Substitutions in a minibinder against an anti-sigma factor antagonist

The target is an anti-sigma factor antagonist from Nocardia cyriacigeorgica.

Target sequence: MPHREPEPTLSATPPPTGTILHIEPDSVGRAVVLRASGEVDILTAPRLRSAIDQSWKSSTGVTTTVVDLTDVSFLASAGLAVLAECARSAPSGVQILIVANSAATLRPIKLVGLAALLDVHPTVDEAMTGL

Starting binder sequence: SSEEERLEKIRDELVEFLRKRGYNVKKEDIVVSIKLFAELYSEDKELVNLFPYEPDKPIARIYNKKEKAVLSQRAYKTPEEALEGLEESLKVYQ

The predicted pose of the binder on its target:
Amino acid sequence: MPHREPEPTLSATPPPTGTILHIEPDSVGRAVVLRASGEVDILTAPRLRSAIDQSWKSSTGVTTTVVDLTDVSFLASAGLAVLAECARSAPSGVQILIVANSAATLRPIKLVGLAALLDVHPTVDEAMTGL
Amino acid sequence: SSEEERLEKIRDELVEFLRKRGYNVKKEDIVVSIKLFAELYSEDKELVNLFPYEPDKPIARIYNKKEKAVLSQRAYKTPEEALEGLEESLKVYQ
Repeated sequence: MPHREPEPTLSATPPPTGTILHIEPDSVGRAVVLRASGEVDILTAPRLRSAIDQSWKSSTGVTTTVVDLTDVSFLASAGLAVLAECARSAPSGVQILIVANSAATLRPIKLVGLAALLDVHPTVDEAMTGL
Repeated sequence: SSEEERLEKIRDELVEFLRKRGYNVKKEDIVVSIKLFAELYSEDKELVNLFPYEPDKPIARIYNKKEKAVLSQRAYKTPEEALEGLEESLKVYQ
């Protein structure tokens, strides 16, 4: 099992009511790293979009948003659309970097032909090295 | 109600939610199911092979037949938890 995470369920740790996608922002220099875990699908994709939008508002010095999908166990077309739309609409001077390294995330990105559009890296460290 | 009735209600509510959000979807295009991973693997080896689960793992799946797209796929411990998870997800994200 190349991508094993705790289930975003009601049984392991009481989740916030109705949240099955967790996103933890972390400011690192002039970047905001959004660590996502769970599933990005038609129901949760708006939450991912909101987190990316909010990262652009968090301070005036942010030049980079890193969307870390390492702990995402499923990435549906709605999530791919969010990533593509955000890559197109990022504010002037702001770039979006994607961390995707599993069959659950990297393969869907490649399958729909977004690998050339999105700036994809295998790890947060590698993504941050180019900053 | 039976599992089938609950899944049908989930599908109908999902379609209404998505249409309110501007998605062009119809009820007949959407399949909401709970199947074991082994069953999904036999039906769509290419997609489910990307997400290796134990053969008897219950998977809640929302699939758009028209677009040939998996809208949601979640693994649970039991089929009843999968059904409850689908019902709760719709309540939270409305």

Every structure and every verdict on binding here comes from computation, not measurement.

The first mutant is P52K + L71Q. Binder P52, in a loop, has no steady target contact, while L71, in strand 3, packs against target I42 and shares a backbone hydrogen bond with it. Predicted binding is weaker, so the starting design remains the incumbent, the best so far. No reliable pose emerges. Polar glutamine may suit I42 poorly, though either substitution could be responsible.

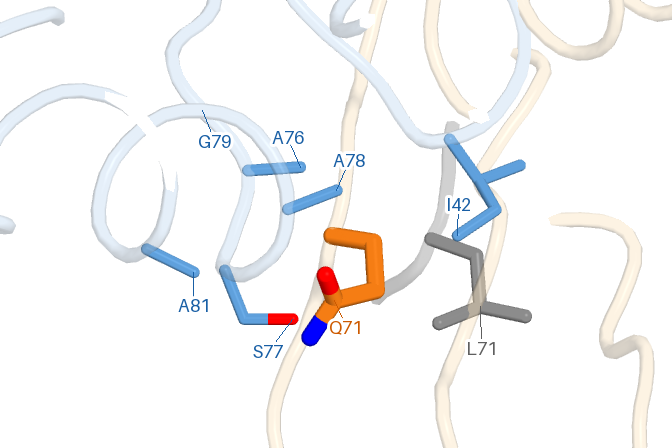
L71Q near target I42 and A76, with the old side chain gray, the new one orange and target residues blue. Each close-up shows one of several predicted models, with close polar atoms joined by dashes; the text counts only contacts that most of the models share.

L18F + E88D alters a helix 1 leucine resting on target I42 and a helix 2 glutamate grazing target T17 and G18. The modelled interaction gets weaker. The binder's placement is uncertain, but the ring may be too bulky beside I42.

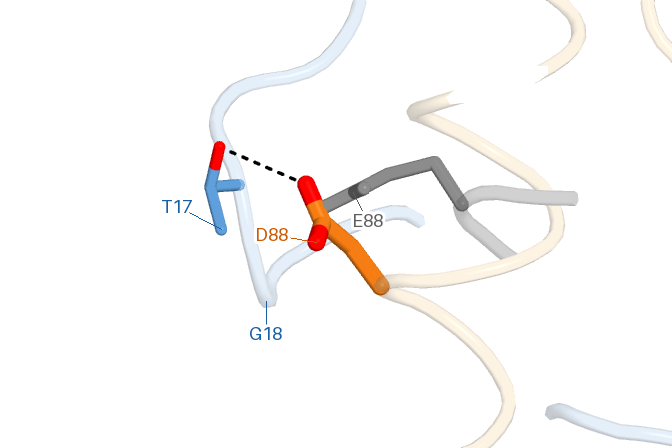
E88D beside target T17 and G18.

S89F replaces a helix 2 serine that lightly touches target I20 and L43. It is predicted to be harmful, and leaves no dependable pose. Despite the hydrophobic neighbours, there may be too little room for phenylalanine.

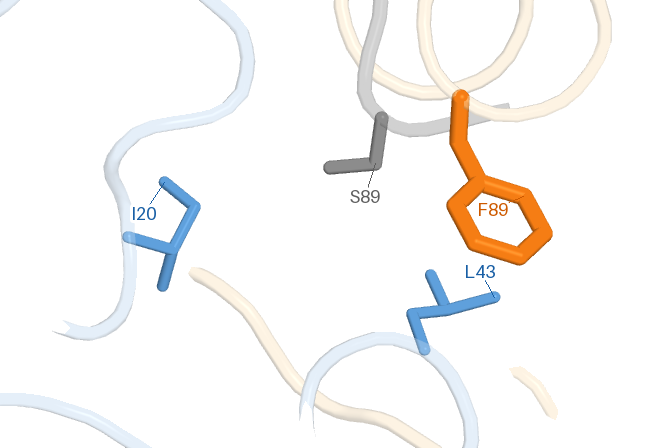
S89F beside target I20 and L43.

E46D shortens an acidic loop residue with no lasting target contact. Predicted binding is stronger, and this mutant becomes the incumbent. D46 brushes target R107 and the pose shifts: binder L50, E88 and Y93 gain packing against target A104, G18 and T19, respectively. Binder F51 loses its packing on target F74, and binder R74 its salt bridge to target D41. Attraction to R107 may help, as may the repositioning.

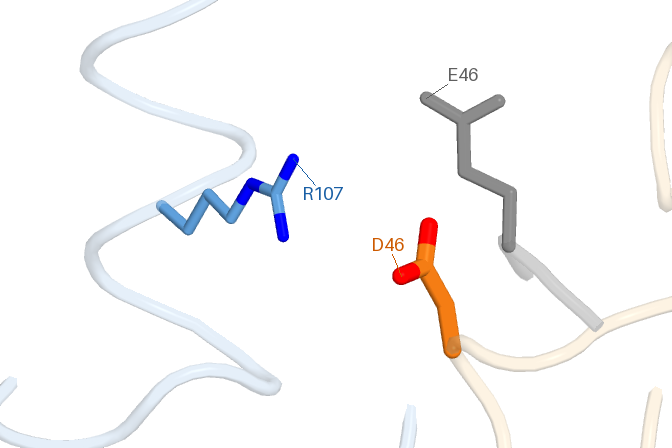
E46D with target R107.

In F17K + L18F, the original helix 1 residues lie against target L43 and I42, respectively. Predicted binding weakens, and the pose is unresolved. Both mutants containing L18F have fared poorly, though a charge beside hydrophobic L43 could also be costly.

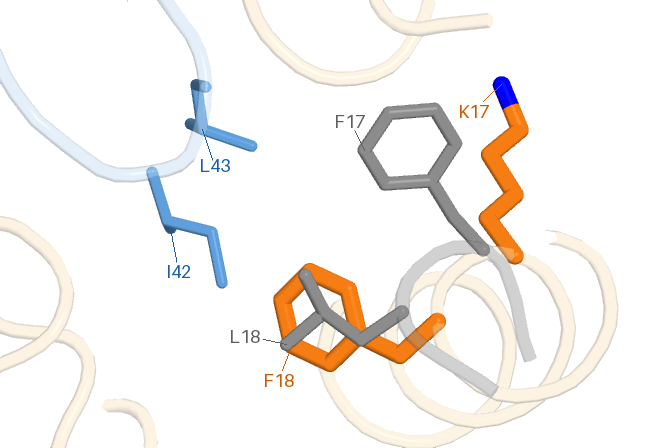
F17K and L18F near target I42 and L43.

D46Q + Y93Q changes the aspartate near target R107 and a helix 2 tyrosine. That tyrosine packs against target T19, I20, L43, T44 and R47, and hydrogen bonds to the target backbone at I20 and L21. The modelled interaction gets much weaker, with no trustworthy pose. Losing such a well-connected ring is the likeliest cause, although the lost charge may contribute.

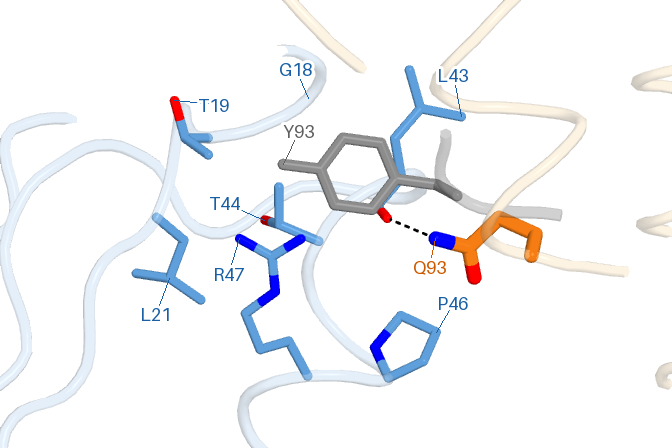
Y93Q among target T19, L21, L43, T44 and R47.

L71I swaps the strand residue that packs and pairs backbones with target I42 for its isomer. Predicted binding is far weaker, and the binder cannot be placed reliably. Together with L71Q, this suggests that leucine's shape matters here, beyond being hydrophobic: isoleucine branches closer to the backbone.

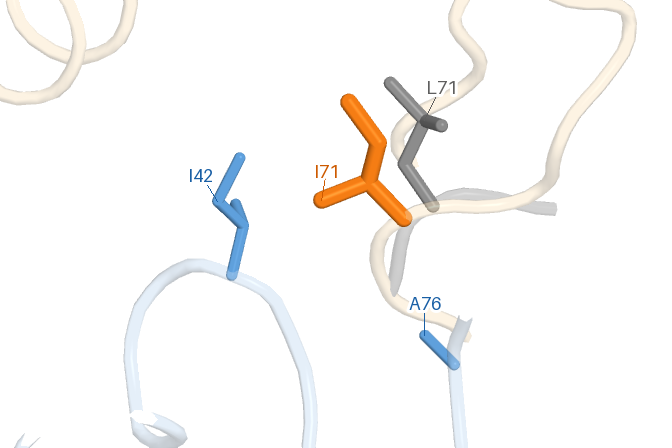
L71I near target I42 and A76.

L50W + G85N replaces a loop leucine lying on target F74 and A104, and a helix 2 glycine without steady target contact. The pair is predicted to be harmful. No clear pose results; tryptophan might crowd the interface, or asparagine the binder's own fold.

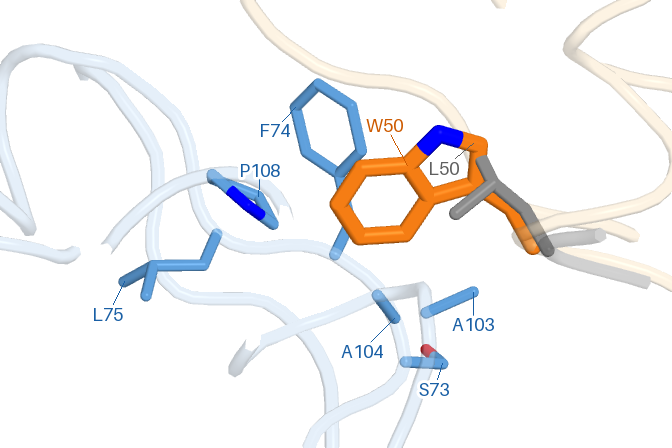
L50W near target F74, A103 and A104.

A38P puts proline at a loop position away from the target. The modelled interaction gets stronger, so the incumbent now carries E46D + A38P. Proline makes no steady target contact either, and binder L50 loses its packing on target A104. The contacts do not explain the gain; a stiffer loop is one possibility.

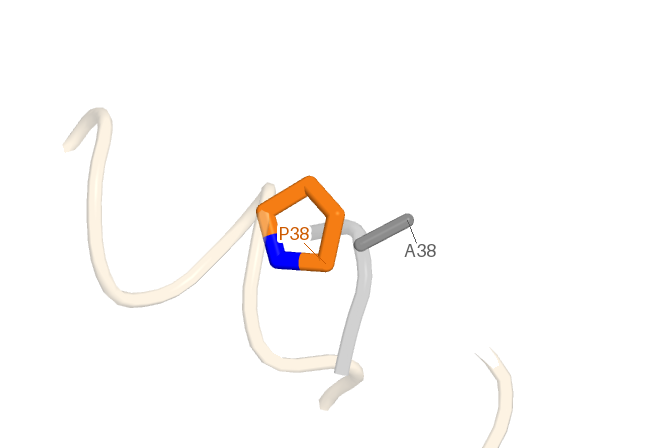
A38P, with no target residue close enough to draw.

Y23I + K45P alters two loop residues, a tyrosine packed against target I42 and a lysine with no regular target partner. Predicted binding comes out weaker. I23 only skims I42, P45 makes no steady contact, and binder R21 loses a hydrogen bond to the I42 backbone. Poorer coverage of I42 is a plausible reason.

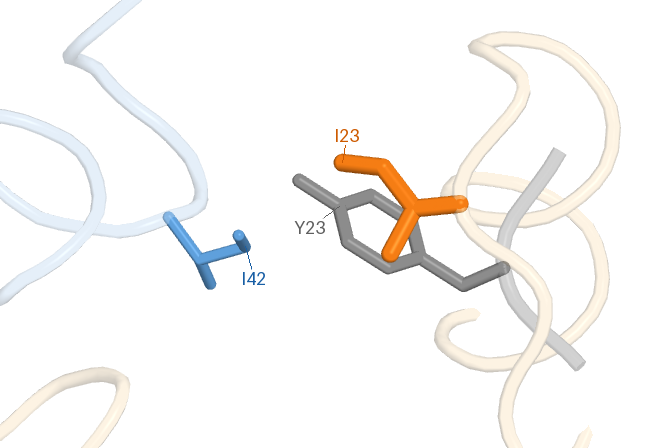
Y23I beside target I42.

L47G removes a loop side chain that has no consistent contact with the target. This is predicted to be very harmful. Glycine has none either, so the contacts offer no explanation.

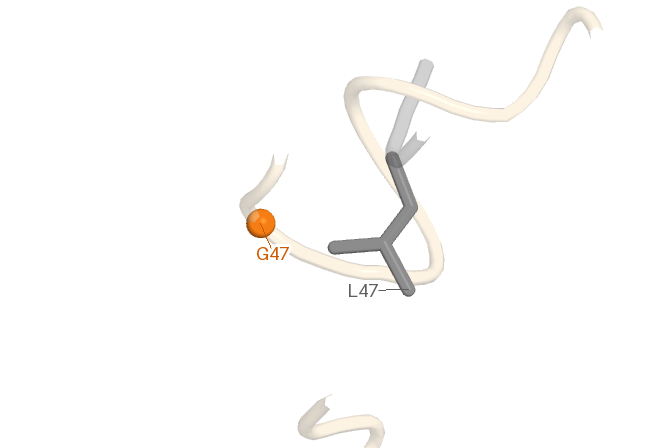
L47G, with no target residue within drawing range.

L47G + S89L combines that loop substitution with a change to the serine now grazing target G18 and L43. Against the incumbent, predicted binding is much weaker. L89 packs against target I20 and L43, but the pose shifts and binder V92 loses its backbone hydrogen bond to target R47. New hydrophobic contacts need not mean a better interface.

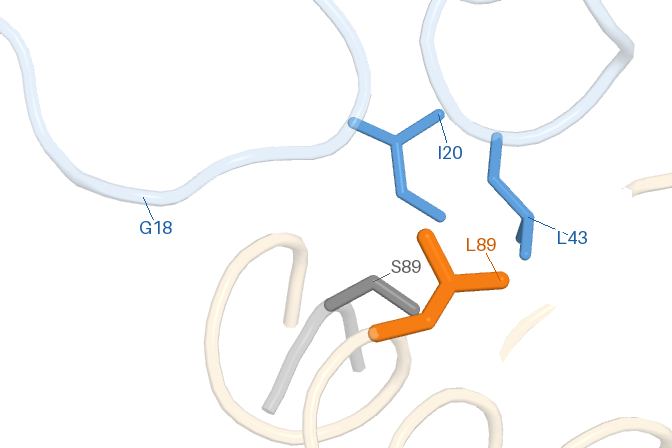
S89L among target G18, I20 and L43.

S89L alone replaces the same lightly touching serine while keeping binder L47. The modelled interaction weakens sharply, and no convincing pose appears. As with phenylalanine, extra bulk may keep helix 2 from seating properly.

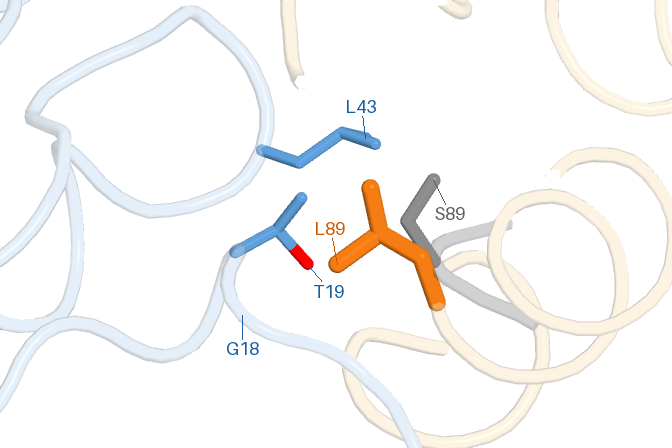
S89L near target G18, T19 and L43.

R21N + S89I changes that serine along with a helix 1 arginine, which rests on target P46 and hydrogen bonds to the backbone of target I42. Predicted binding is again far weaker, with the pose in doubt. This fits a size limit at binder position 89, though losing arginine's reach could also matter.

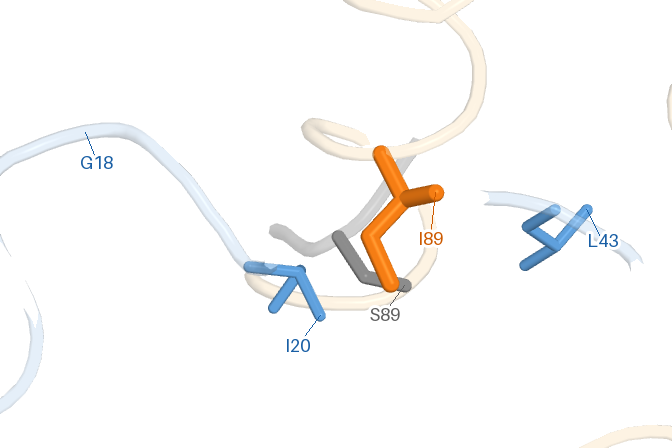
S89I near target G18, I20 and L43.

L18M + F51L replaces the helix 1 leucine on target I42 and a loop phenylalanine that just reaches target F74 and A104. The pair is predicted to be helpful and joins the incumbent. M18 still packs against I42, L51 has no steady target contact, and binder R21 loses its hydrogen bond to I42. Flexible methionine may fit where a rigid ring seems not to, but neither substitution can be credited alone.

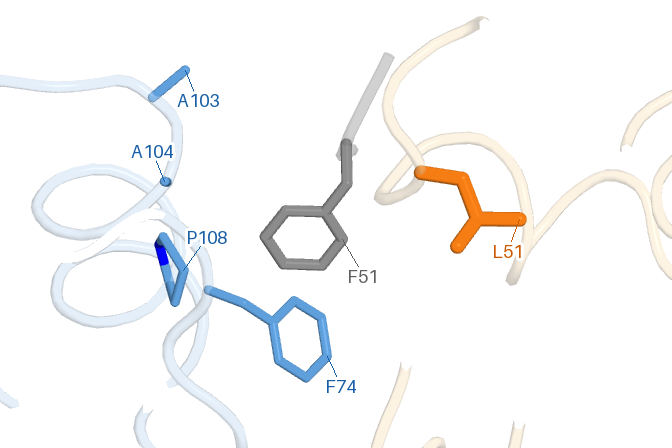
F51L near target F74, A103, A104 and P108.

Y93F keeps the widely packed ring but removes the hydroxyl from the tyrosine that bonds to the target backbone at I20 and L21. Predicted binding becomes much weaker. F93 touches target L43, T44 and P46 in a shifted pose, without those hydrogen bonds. Binder S89 gains packing on target L43 while binder F17 loses it, and binder V92 loses its bond to target R47. The hydroxyl probably holds this helix in position.

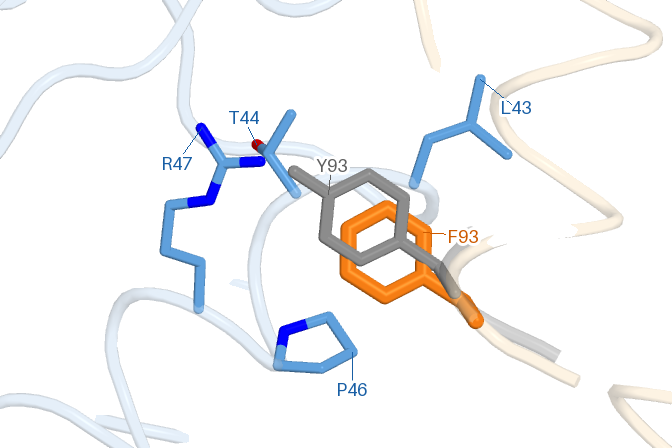
Y93F among target L43, T44, P46 and R47.

L47G + E54P changes two loop residues, neither in steady contact with the target. The modelled interaction gets stronger, making this mutant the incumbent. Neither new residue engages the target, but binder L51 now packs against target A104. Since L47G alone is predicted to be very harmful in an earlier incumbent, context seems to matter: P54, or the inherited L18M + F51L, may change how the loop accommodates glycine.

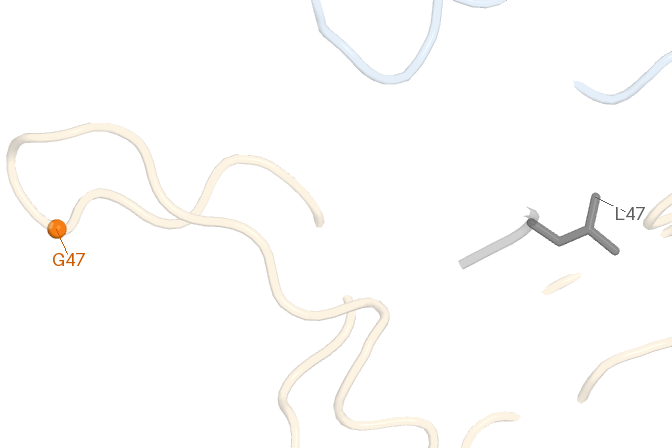
L47G, with no target residue near enough to show.

The best design overall carries L18M + A38P + E46D + L47G + F51L + E54P. Its predicted binding is far stronger than the starting design's, and its interface is modelled with confidence.

Final binder sequence: SSEEERLEKIRDELVEFMRKRGYNVKKEDIVVSIKLFPELYSEDKDGVNLLPYPPDKPIARIYNKKEKAVLSQRAYKTPEEALEGLEESLKVYQ

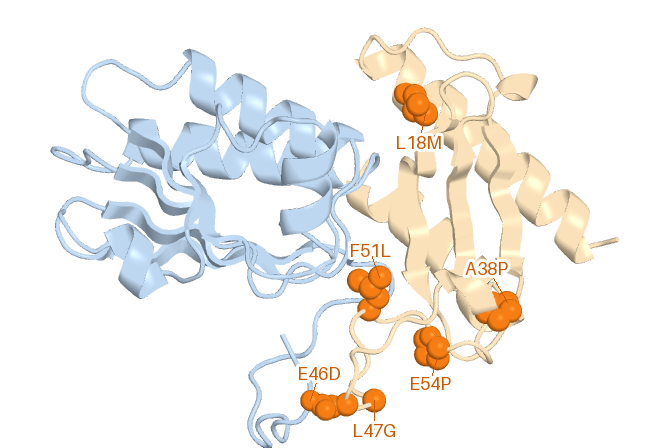
The final complex, with the target pale blue, the binder pale orange and side chains that differ from the start as orange spheres.

The predictions favor a binder that covers target I42 and L43 with hydrophobic side chains: binder M18, Y23 and L71 on the former, and L14 and F17 on the latter. Binder position 93 wants tyrosine, whose ring packs broadly while its hydroxyl reaches the target backbone at I20 and L21. In strand 3, position 71 favors leucine, paired through its backbone with target I42. Alongside it, binder S72 hydrogen bonds to target D41, binder R74 forms a salt bridge with target E39, and binder V70 and Q73 lie against target F74, though no mutant tests these four positions.

The predictions argue against bulky residues at binder position 89, isoleucine at 71 and loss of the Y93 hydroxyl. Less certainly, because the evidence comes from paired substitutions, they disfavor phenylalanine at 18 and polar replacements at 17 or 71. Every predicted gain involves a loop residue with little or no target contact, so the favored approach is to preserve the central contacts and vary the loops, proline included, judging each substitution in the sequence that will carry it.